A patch rich in leucines, with exposed backbone among them, poses a double chemical problem: a binder has to cover greasy side chains without leaving polar groups buried and unpaired. The site studied here was such a patch on acidic phospholipase A2 VP7 from the viper Daboia palaestinae.

Target sequence: HLTQFGDMINKKTGTFGLLSYVYYGCYCGLGGKGKPQDATDRCCFVHDCCYGTVNGCDPKLSTYSYSFQNGDIVCGDDDPCLRAVCECDRVAAICFGENMNTYDTKYMLHSLFDCMEESEKC

Starting design, a 68-residue minibinder: NNKKIIGIKLYVKDETKILEFFLKDGDDESVLILEKYDDVVTPFYDSKEGKREISLFEAEDIFMDYLN

Structure prediction before any mutation:
Amino acid sequence: HLTQFGDMINKKTGTFGLLSYVYYGCYCGLGGKGKPQDATDRCCFVHDCCYGTVNGCDPKLSTYSYSFQNGDIVCGDDDPCLRAVCECDRVAAICFGENMNTYDTKYMLHSLFDCMEESEKC
Amino acid sequence: NNKKIIGIKLYVKDETKILEFFLKDGDDESVLILEKYDDVVTPFYDSKEGKREISLFEAEDIFMDYLN
């Protein structure tokens, strides 16, 4: 569920949550196109690709099982789809944390006109 | 709970890009607003008590309350 993803983001960045990534660059938020604009936007590109591989549950609305262990995110489902969604969210939250040093508000509410390059393939 | 996002609007006004989340909590309506000007994003909360500037942390807390 997106609220679970928001919790992961907060844990891994320490300060940000889901709102910091709902309209960022070309790929963070709603489905995207064009070339990822920075490292954070590339995290979102990969996350979008990851969601595209899941089948049998809703990646945004399905509730999965997870926990925090020693600052790491641990996915706990037996169901393959729920586990896959959890892993997508885990990887993205880690990626956001690793790239906070280059997060730039100039990419918040980014213009679609800056996303007109040929879309990168998953 | 009765908290819902009932609409989203993105538009430009006087070189400011504005994202509005229309919020409903029972009979109460409010708007969570992100305004971008000159690469700076400033959040606001607009309720019955008026529009006020808030922190990004407060904006995140409001957003998460209404996402469920």

All structures and effects were computed, by comparing predicted interfaces, and none was measured. Each trial altered the parent sequence, meaning the best design up to that point.

## Trial 1: position 10

In terms of predicted binding, leucine 10 to arginine was an improvement over the starting design. On the binder's first strand, leucine had made no steady contact. Arginine packed against target Tyr23 and hydrogen-bonded to the backbone of target His110, although binder Lys17 lost its bond to the target's Leu109 backbone. A long side chain with a hydrogen-bonding tip plausibly reached what leucine could not. The substitution was carried forward.

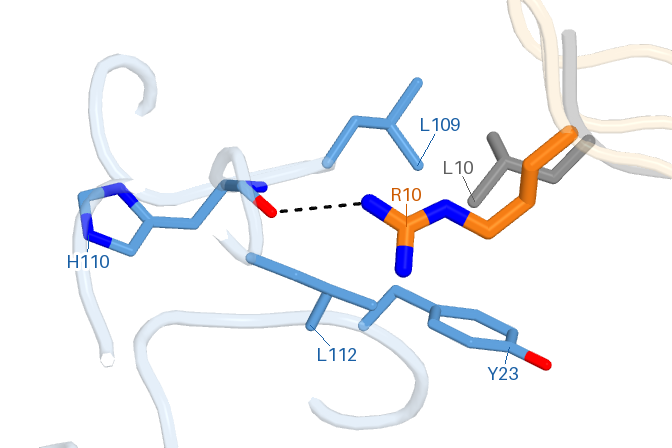
Leucine 10 to arginine beside target Tyr23, Leu109 and His110, with the old side chain gray, the new one orange and target residues blue. Here and below, any dashes link polar atoms that lie close in one sampled model; the discussion ignores those that don't recur across predictions.

## Trial 2: positions 56 and 60

In models of the complex, the variant combining leucine 56 to glutamine with glutamate 60 to asparagine bound more favorably than its parent. Both positions lay on the binder's helix. Leu56 had grazed target Leu19 and Ser20, whereas glutamine made no steady contact. Asn60 preserved glutamate's packing on target Gly17 and Leu19 and its bonds to the backbone of target Leu18 and Leu19.

Elsewhere, binder Phe57 met target Thr15, binder Lys17 regained its bond, and binder Arg10 left target Tyr23. Removing a partly buried charge may have helped, but neither substitution was tested alone. Both were kept.

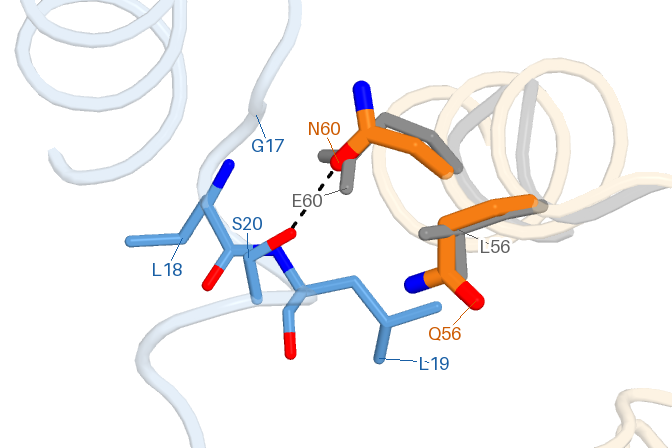
Leucine 56 to glutamine and glutamate 60 to asparagine, with target Gly17, Leu18, Leu19 and Ser20.

## Trial 3: positions 10 and 63

Arginine 10 to tryptophan with phenylalanine 63 to valine was a large predicted loss for binding. Arg10 had been bonding to the backbone of target Leu109 and His110, while tryptophan found no steady contact. On the helix, Phe63 had covered target Leu18, Leu19 and Val22, of which the smaller valine reached only Leu19. Either loss could have mattered, and the parent stayed.

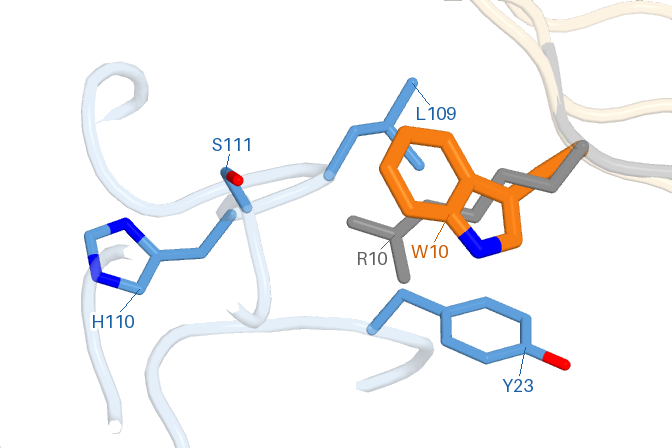
Arginine 10 to tryptophan, with target Tyr23, Leu109, His110 and Ser111.

## Trial 4: positions 8, 17 and 43

The variant with isoleucine 8 to valine, lysine 17 to aspartate and proline 43 to tyrosine was a keeper, predicted to bind better. Position 8 brushed target Tyr23 before and after. On the second strand, Asp17 still packed on target Leu109 but lacked lysine's backbone bond. On the fourth, tyrosine reached target Leu19, where proline had made no steady contact.

Binder Arg10 also returned to target Tyr23, and binder Leu67 gained contact with target Leu2. Extra nonpolar coverage was a reasonable explanation, though no single substitution could be credited. All three entered the parent sequence.

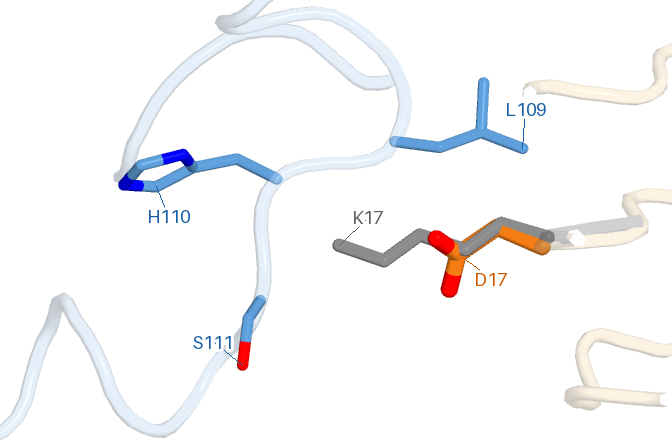
Lysine 17 to aspartate, with target Leu109, His110 and Ser111.

## Trial 5: positions 10, 19 and 59

Arginine 10 to histidine, leucine 19 to glutamate and alanine 59 to phenylalanine together took a long step backward in predicted binding. The variant could not be placed reliably, so its contacts were unknown. In the parent, binder Arg10 and Leu19 both lay against target Tyr23 and Leu109, and binder Ala59 skimmed target Leu19. Lost bonds, a charge on a greasy surface and crowding were all possible causes.

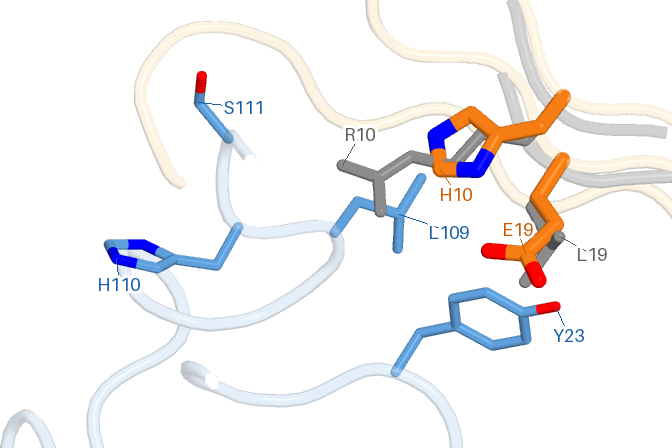
Arginine 10 to histidine and leucine 19 to glutamate, laid onto the parent's pose, with target Tyr23, Leu109 and His110.

## Trial 6: position 67

The modelled leucine 67 to histidine variant bound less favorably than the parent. Near the end of the helix, leucine had rested on target Leu2 and Thr3. Histidine kept Leu2 but traded Thr3 for Leu18, and binder Met64 also left Thr3. A new bond from binder Asn60 to target Asn10 did not compensate. The polar ring probably suited this corner less well than leucine.

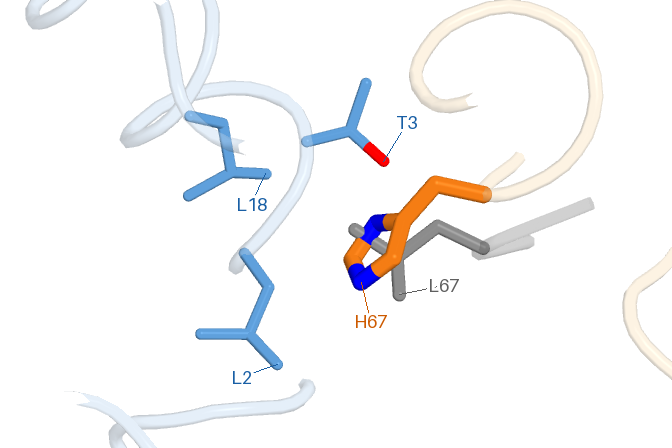
Leucine 67 to histidine, with target Leu2, Thr3 and Leu18.

## Trial 7: positions 34, 67 and 68

Leucine 34 to phenylalanine, leucine 67 to phenylalanine and asparagine 68 to glutamate amounted to a large computed loss. Both rings kept the leucines' partners: target Leu19 for position 34, and target Leu2 and Thr3 for 67. The terminal residue merely shifted its light touch from target His1 to Thr3. However, binder Phe21 and Tyr43 lost target Leu19, and binder Met64 lost target Gly6, suggesting that added bulk displaced neighbours.

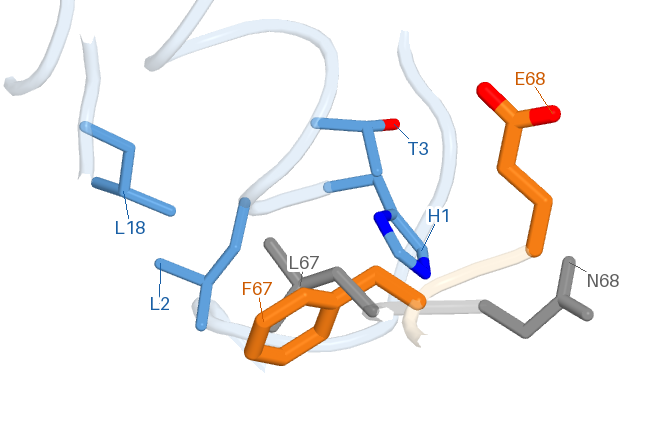
Leucine 67 to phenylalanine and asparagine 68 to glutamate, with target His1, Leu2, Thr3 and Leu18.

## Trial 8: positions 10, 18 and 43

The variant with arginine 10 to methionine, isoleucine 18 to leucine and tyrosine 43 to phenylalanine was dropped, with weaker predicted binding. Methionine retained the packing on target Tyr23 and Leu109 but could not supply arginine's two backbone bonds. Position 18 still grazed target Leu109, position 43 still met target Leu19, and binder Asn60 gained a bond to target Asn10. The missing arginine bonds were the likeliest cause, though not an isolated one.

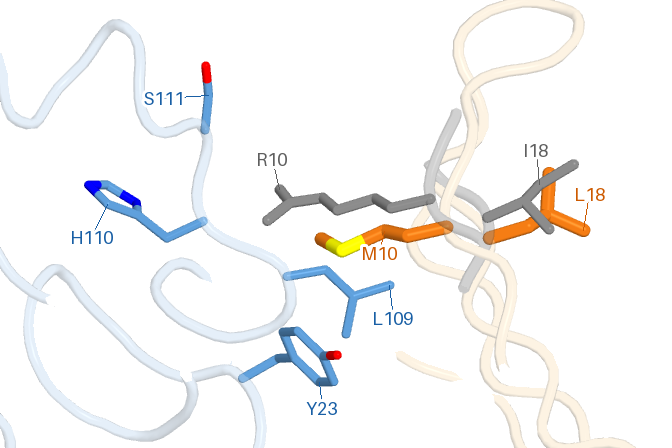
Arginine 10 to methionine and isoleucine 18 to leucine, with target Tyr23, Leu109 and His110.

## Trial 9: position 18

For predicted binding, isoleucine 18 to methionine was neither a gain nor a loss. Both side chains made only glancing contact with target Leu109, so this second-strand position apparently contributed little. The parent was retained.

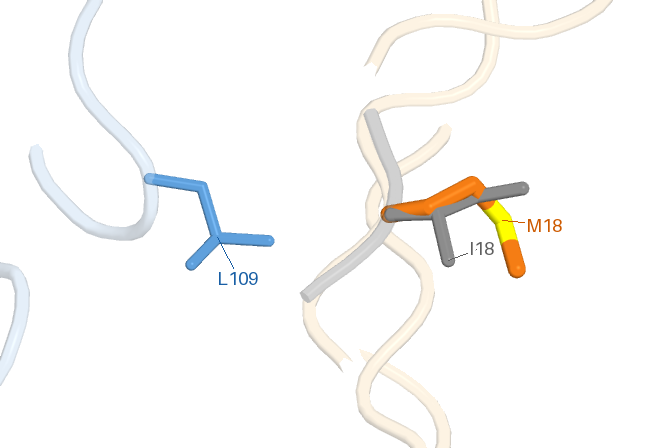
Isoleucine 18 to methionine, with target Leu109.

## Trial 10: positions 39 and 63

With aspartate 39 to asparagine and phenylalanine 63 to leucine, the modelled complex was less favorable. In its loop, residue 39 kept its backbone bond to target Thr105 and its packing on target Lys106. Leu63 covered target Leu18 and Leu19 but, unlike phenylalanine, missed Val22. New bonds from binder Gln56 to the target's Phe16 backbone and from binder Asn60 to target Asn10 did not rescue the variant.

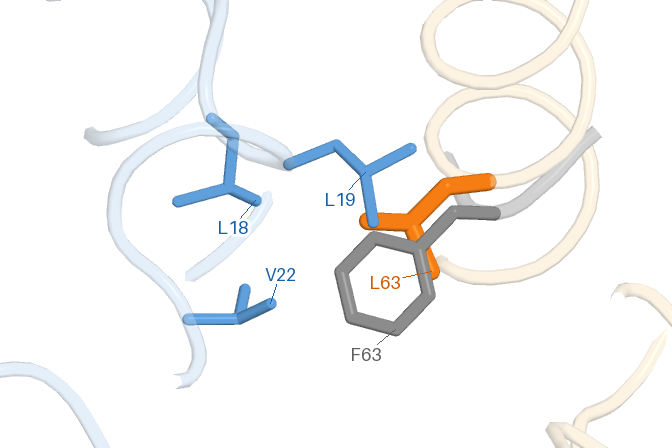
Phenylalanine 63 to leucine, with target Leu18, Leu19 and Val22.

## Trial 11: position 56

Glutamine 56 to isoleucine was a predicted loss for binding. Glutamine had lightly touched target Phe16, and isoleucine touched target Ser20 just as lightly. These marginal contacts did not explain the result.

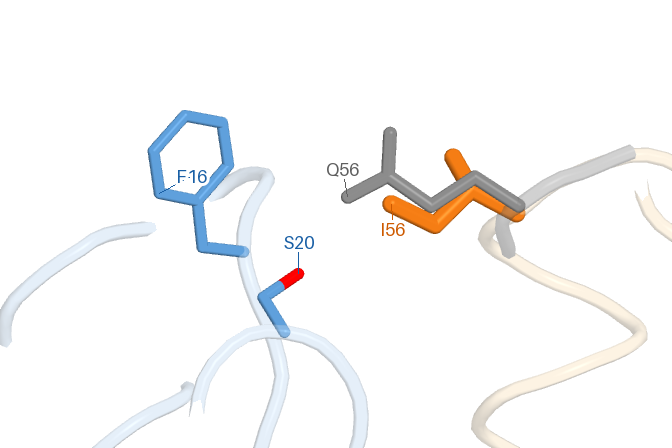
Glutamine 56 to isoleucine, with target Phe16 and Ser20.

## Trial 12: position 39

The aspartate 39 to asparagine variant brought no predicted gain or loss and was not adopted. Its contacts with target Thr105 and Lys106 persisted, although binder Leu67 slipped off target Leu2. The negative charge thus seemed dispensable, even beside a lysine. This pointed to the smaller side chain at binder position 63 as the cause of the loss in trial 10.

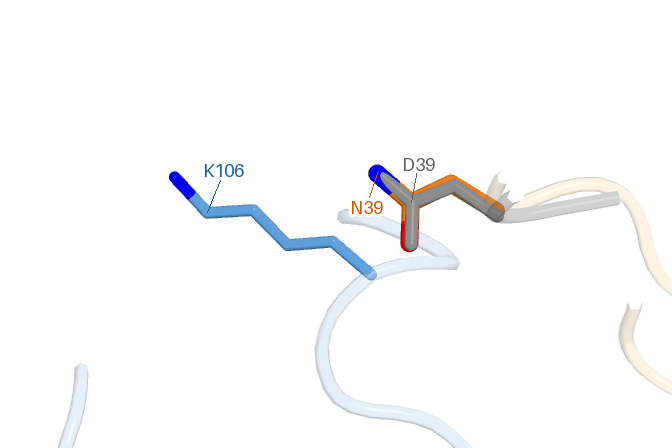
Aspartate 39 to asparagine, with target Lys106.

## Trial 13: position 32

In terms of expected binding, leucine 32 to proline was a major setback. Proline actually packed on target Leu19, which leucine had only grazed, while binder Phe57 lost target Thr15. Proline lacks a backbone NH and restricts the chain's geometry, so it may have distorted the binder's third strand.

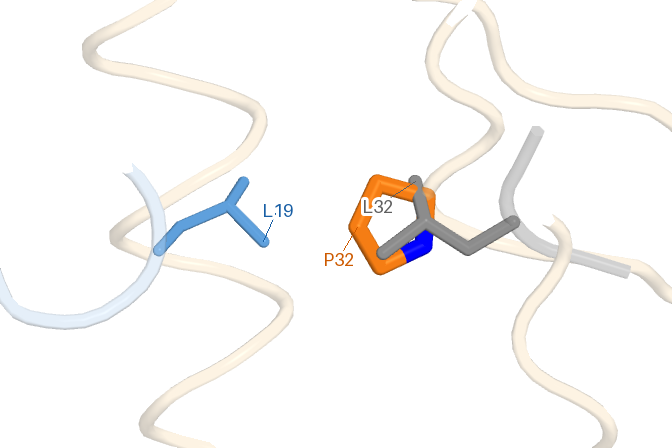
Leucine 32 to proline, with target Leu19.

## Trial 14: positions 10, 19 and 56

In the models, the variant with arginine 10 to methionine, leucine 19 to lysine and glutamine 56 to histidine bound far less favorably. Met10 lost arginine's bonds and packing, only brushing target His110. Lys19 kept leucine's contacts with target Tyr23 and Leu109 and added a bond to Tyr23. His56, replacing a glancing contact, bonded to target Ser20 and the Phe16 backbone. Binder Phe21 left target Leu19.

The new hydrogen bonds evidently did not offset the costs, which may have included placing lysine's charge against a nonpolar surface.

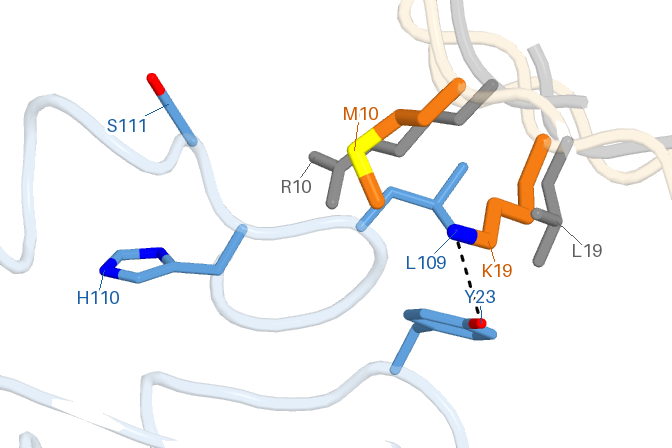
Arginine 10 to methionine and leucine 19 to lysine, with target Tyr23, Leu109 and His110.

## Trial 15: position 39

Aspartate 39 to alanine was a computed loss for binding. Contacts with target Thr105 and Lys106 vanished, binder Val40 replaced Val41 against target Met108, and binder Tyr43 left target Leu19. The lost hydrogen bond had come from the binder's backbone, which alanine also has. Since asparagine was tolerated, a polar side chain of aspartate's size probably held the loop in position.

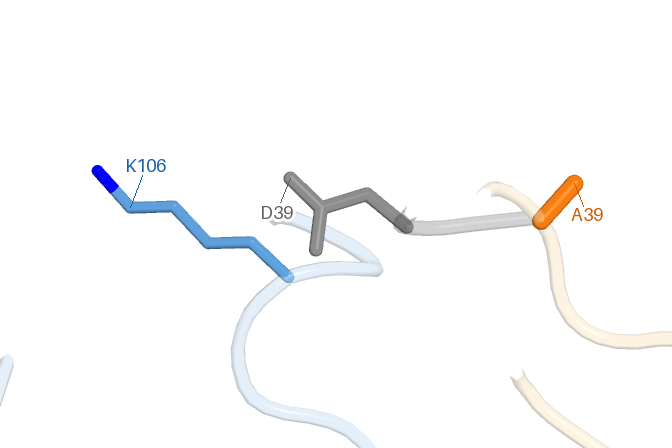
Aspartate 39 to alanine, with target Lys106.

## Trial 16: positions 10, 36 and 59

The variant with arginine 10 to asparagine, lysine 36 to arginine and alanine 59 to asparagine was dropped, its predicted binding far worse. No dependable binding geometry emerged. On the parent's third strand, Lys36 had bonded to the backbone of target Lys106 and Met108. The substitutions altered this anchor, shortened the other at position 10, and put a polar group near target Leu19, but their effects could not be separated.

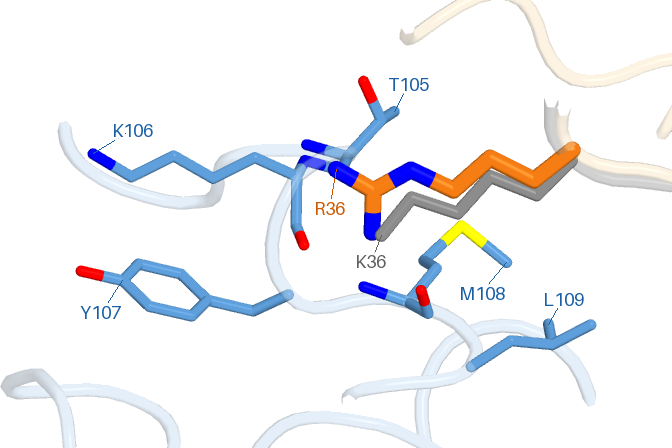
Lysine 36 to arginine, laid onto the parent's pose, with target Thr105 through Leu109.

## Trial 17: position 18

Isoleucine 18 to threonine left predicted binding about level with the parent, which stayed. The faint contact with target Leu109 disappeared at no evident cost, agreeing with the methionine result that this side chain mattered little.

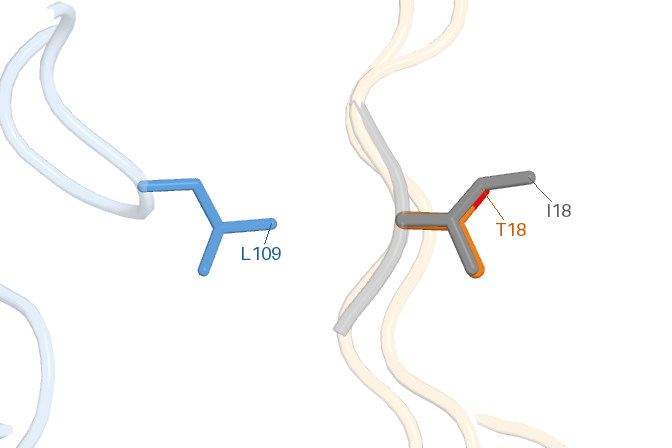
Isoleucine 18 to threonine, with target Leu109.

## What the predictions favored

The best design was the one from trial 4, with a confidently modelled interface and far better predicted binding than the start. It carried binder Val8, Arg10, Asp17, Tyr43, Gln56 and Asn60.

Final sequence: NNKKIIGVKRYVKDETDILEFFLKDGDDESVLILEKYDDVVTYFYDSKEGKREISQFEANDIFMDYLN

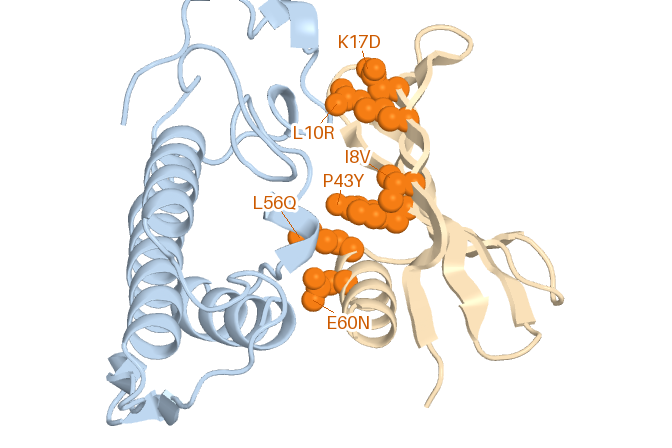
The final complex, with the target pale blue, the binder pale orange and side chains that differ from the start as orange spheres.

The predictions favored nonpolar cover for the target's leucines. Binder Phe21, Leu34, Tyr43 and Phe63 surrounded target Leu19, with the large ring at 63 also reaching Leu18 and Val22. Binder Leu19 covered target Tyr23 and Leu109, while binder Met64 and Leu67 lay along the target's first helix.

They also favored hydrogen-bond donors that reached exposed target backbone: binder Arg10 for Leu109 and His110, binder Lys36 for Lys106 and Met108, and binder Asn60 for Leu18 and Leu19. Of these, only arginine's benefit was isolated. Binder position 39 accepted aspartate or asparagine, and position 18 was permissive.

In the binder, the models argued against proline at 32, alanine at 39, isoleucine at 56, histidine at 67 and smaller side chains at 63. Less certainly, because the evidence came from combined substitutions, they disfavored replacing Arg10, putting a charge at 19, and adding bulk at 34, 59 or 67.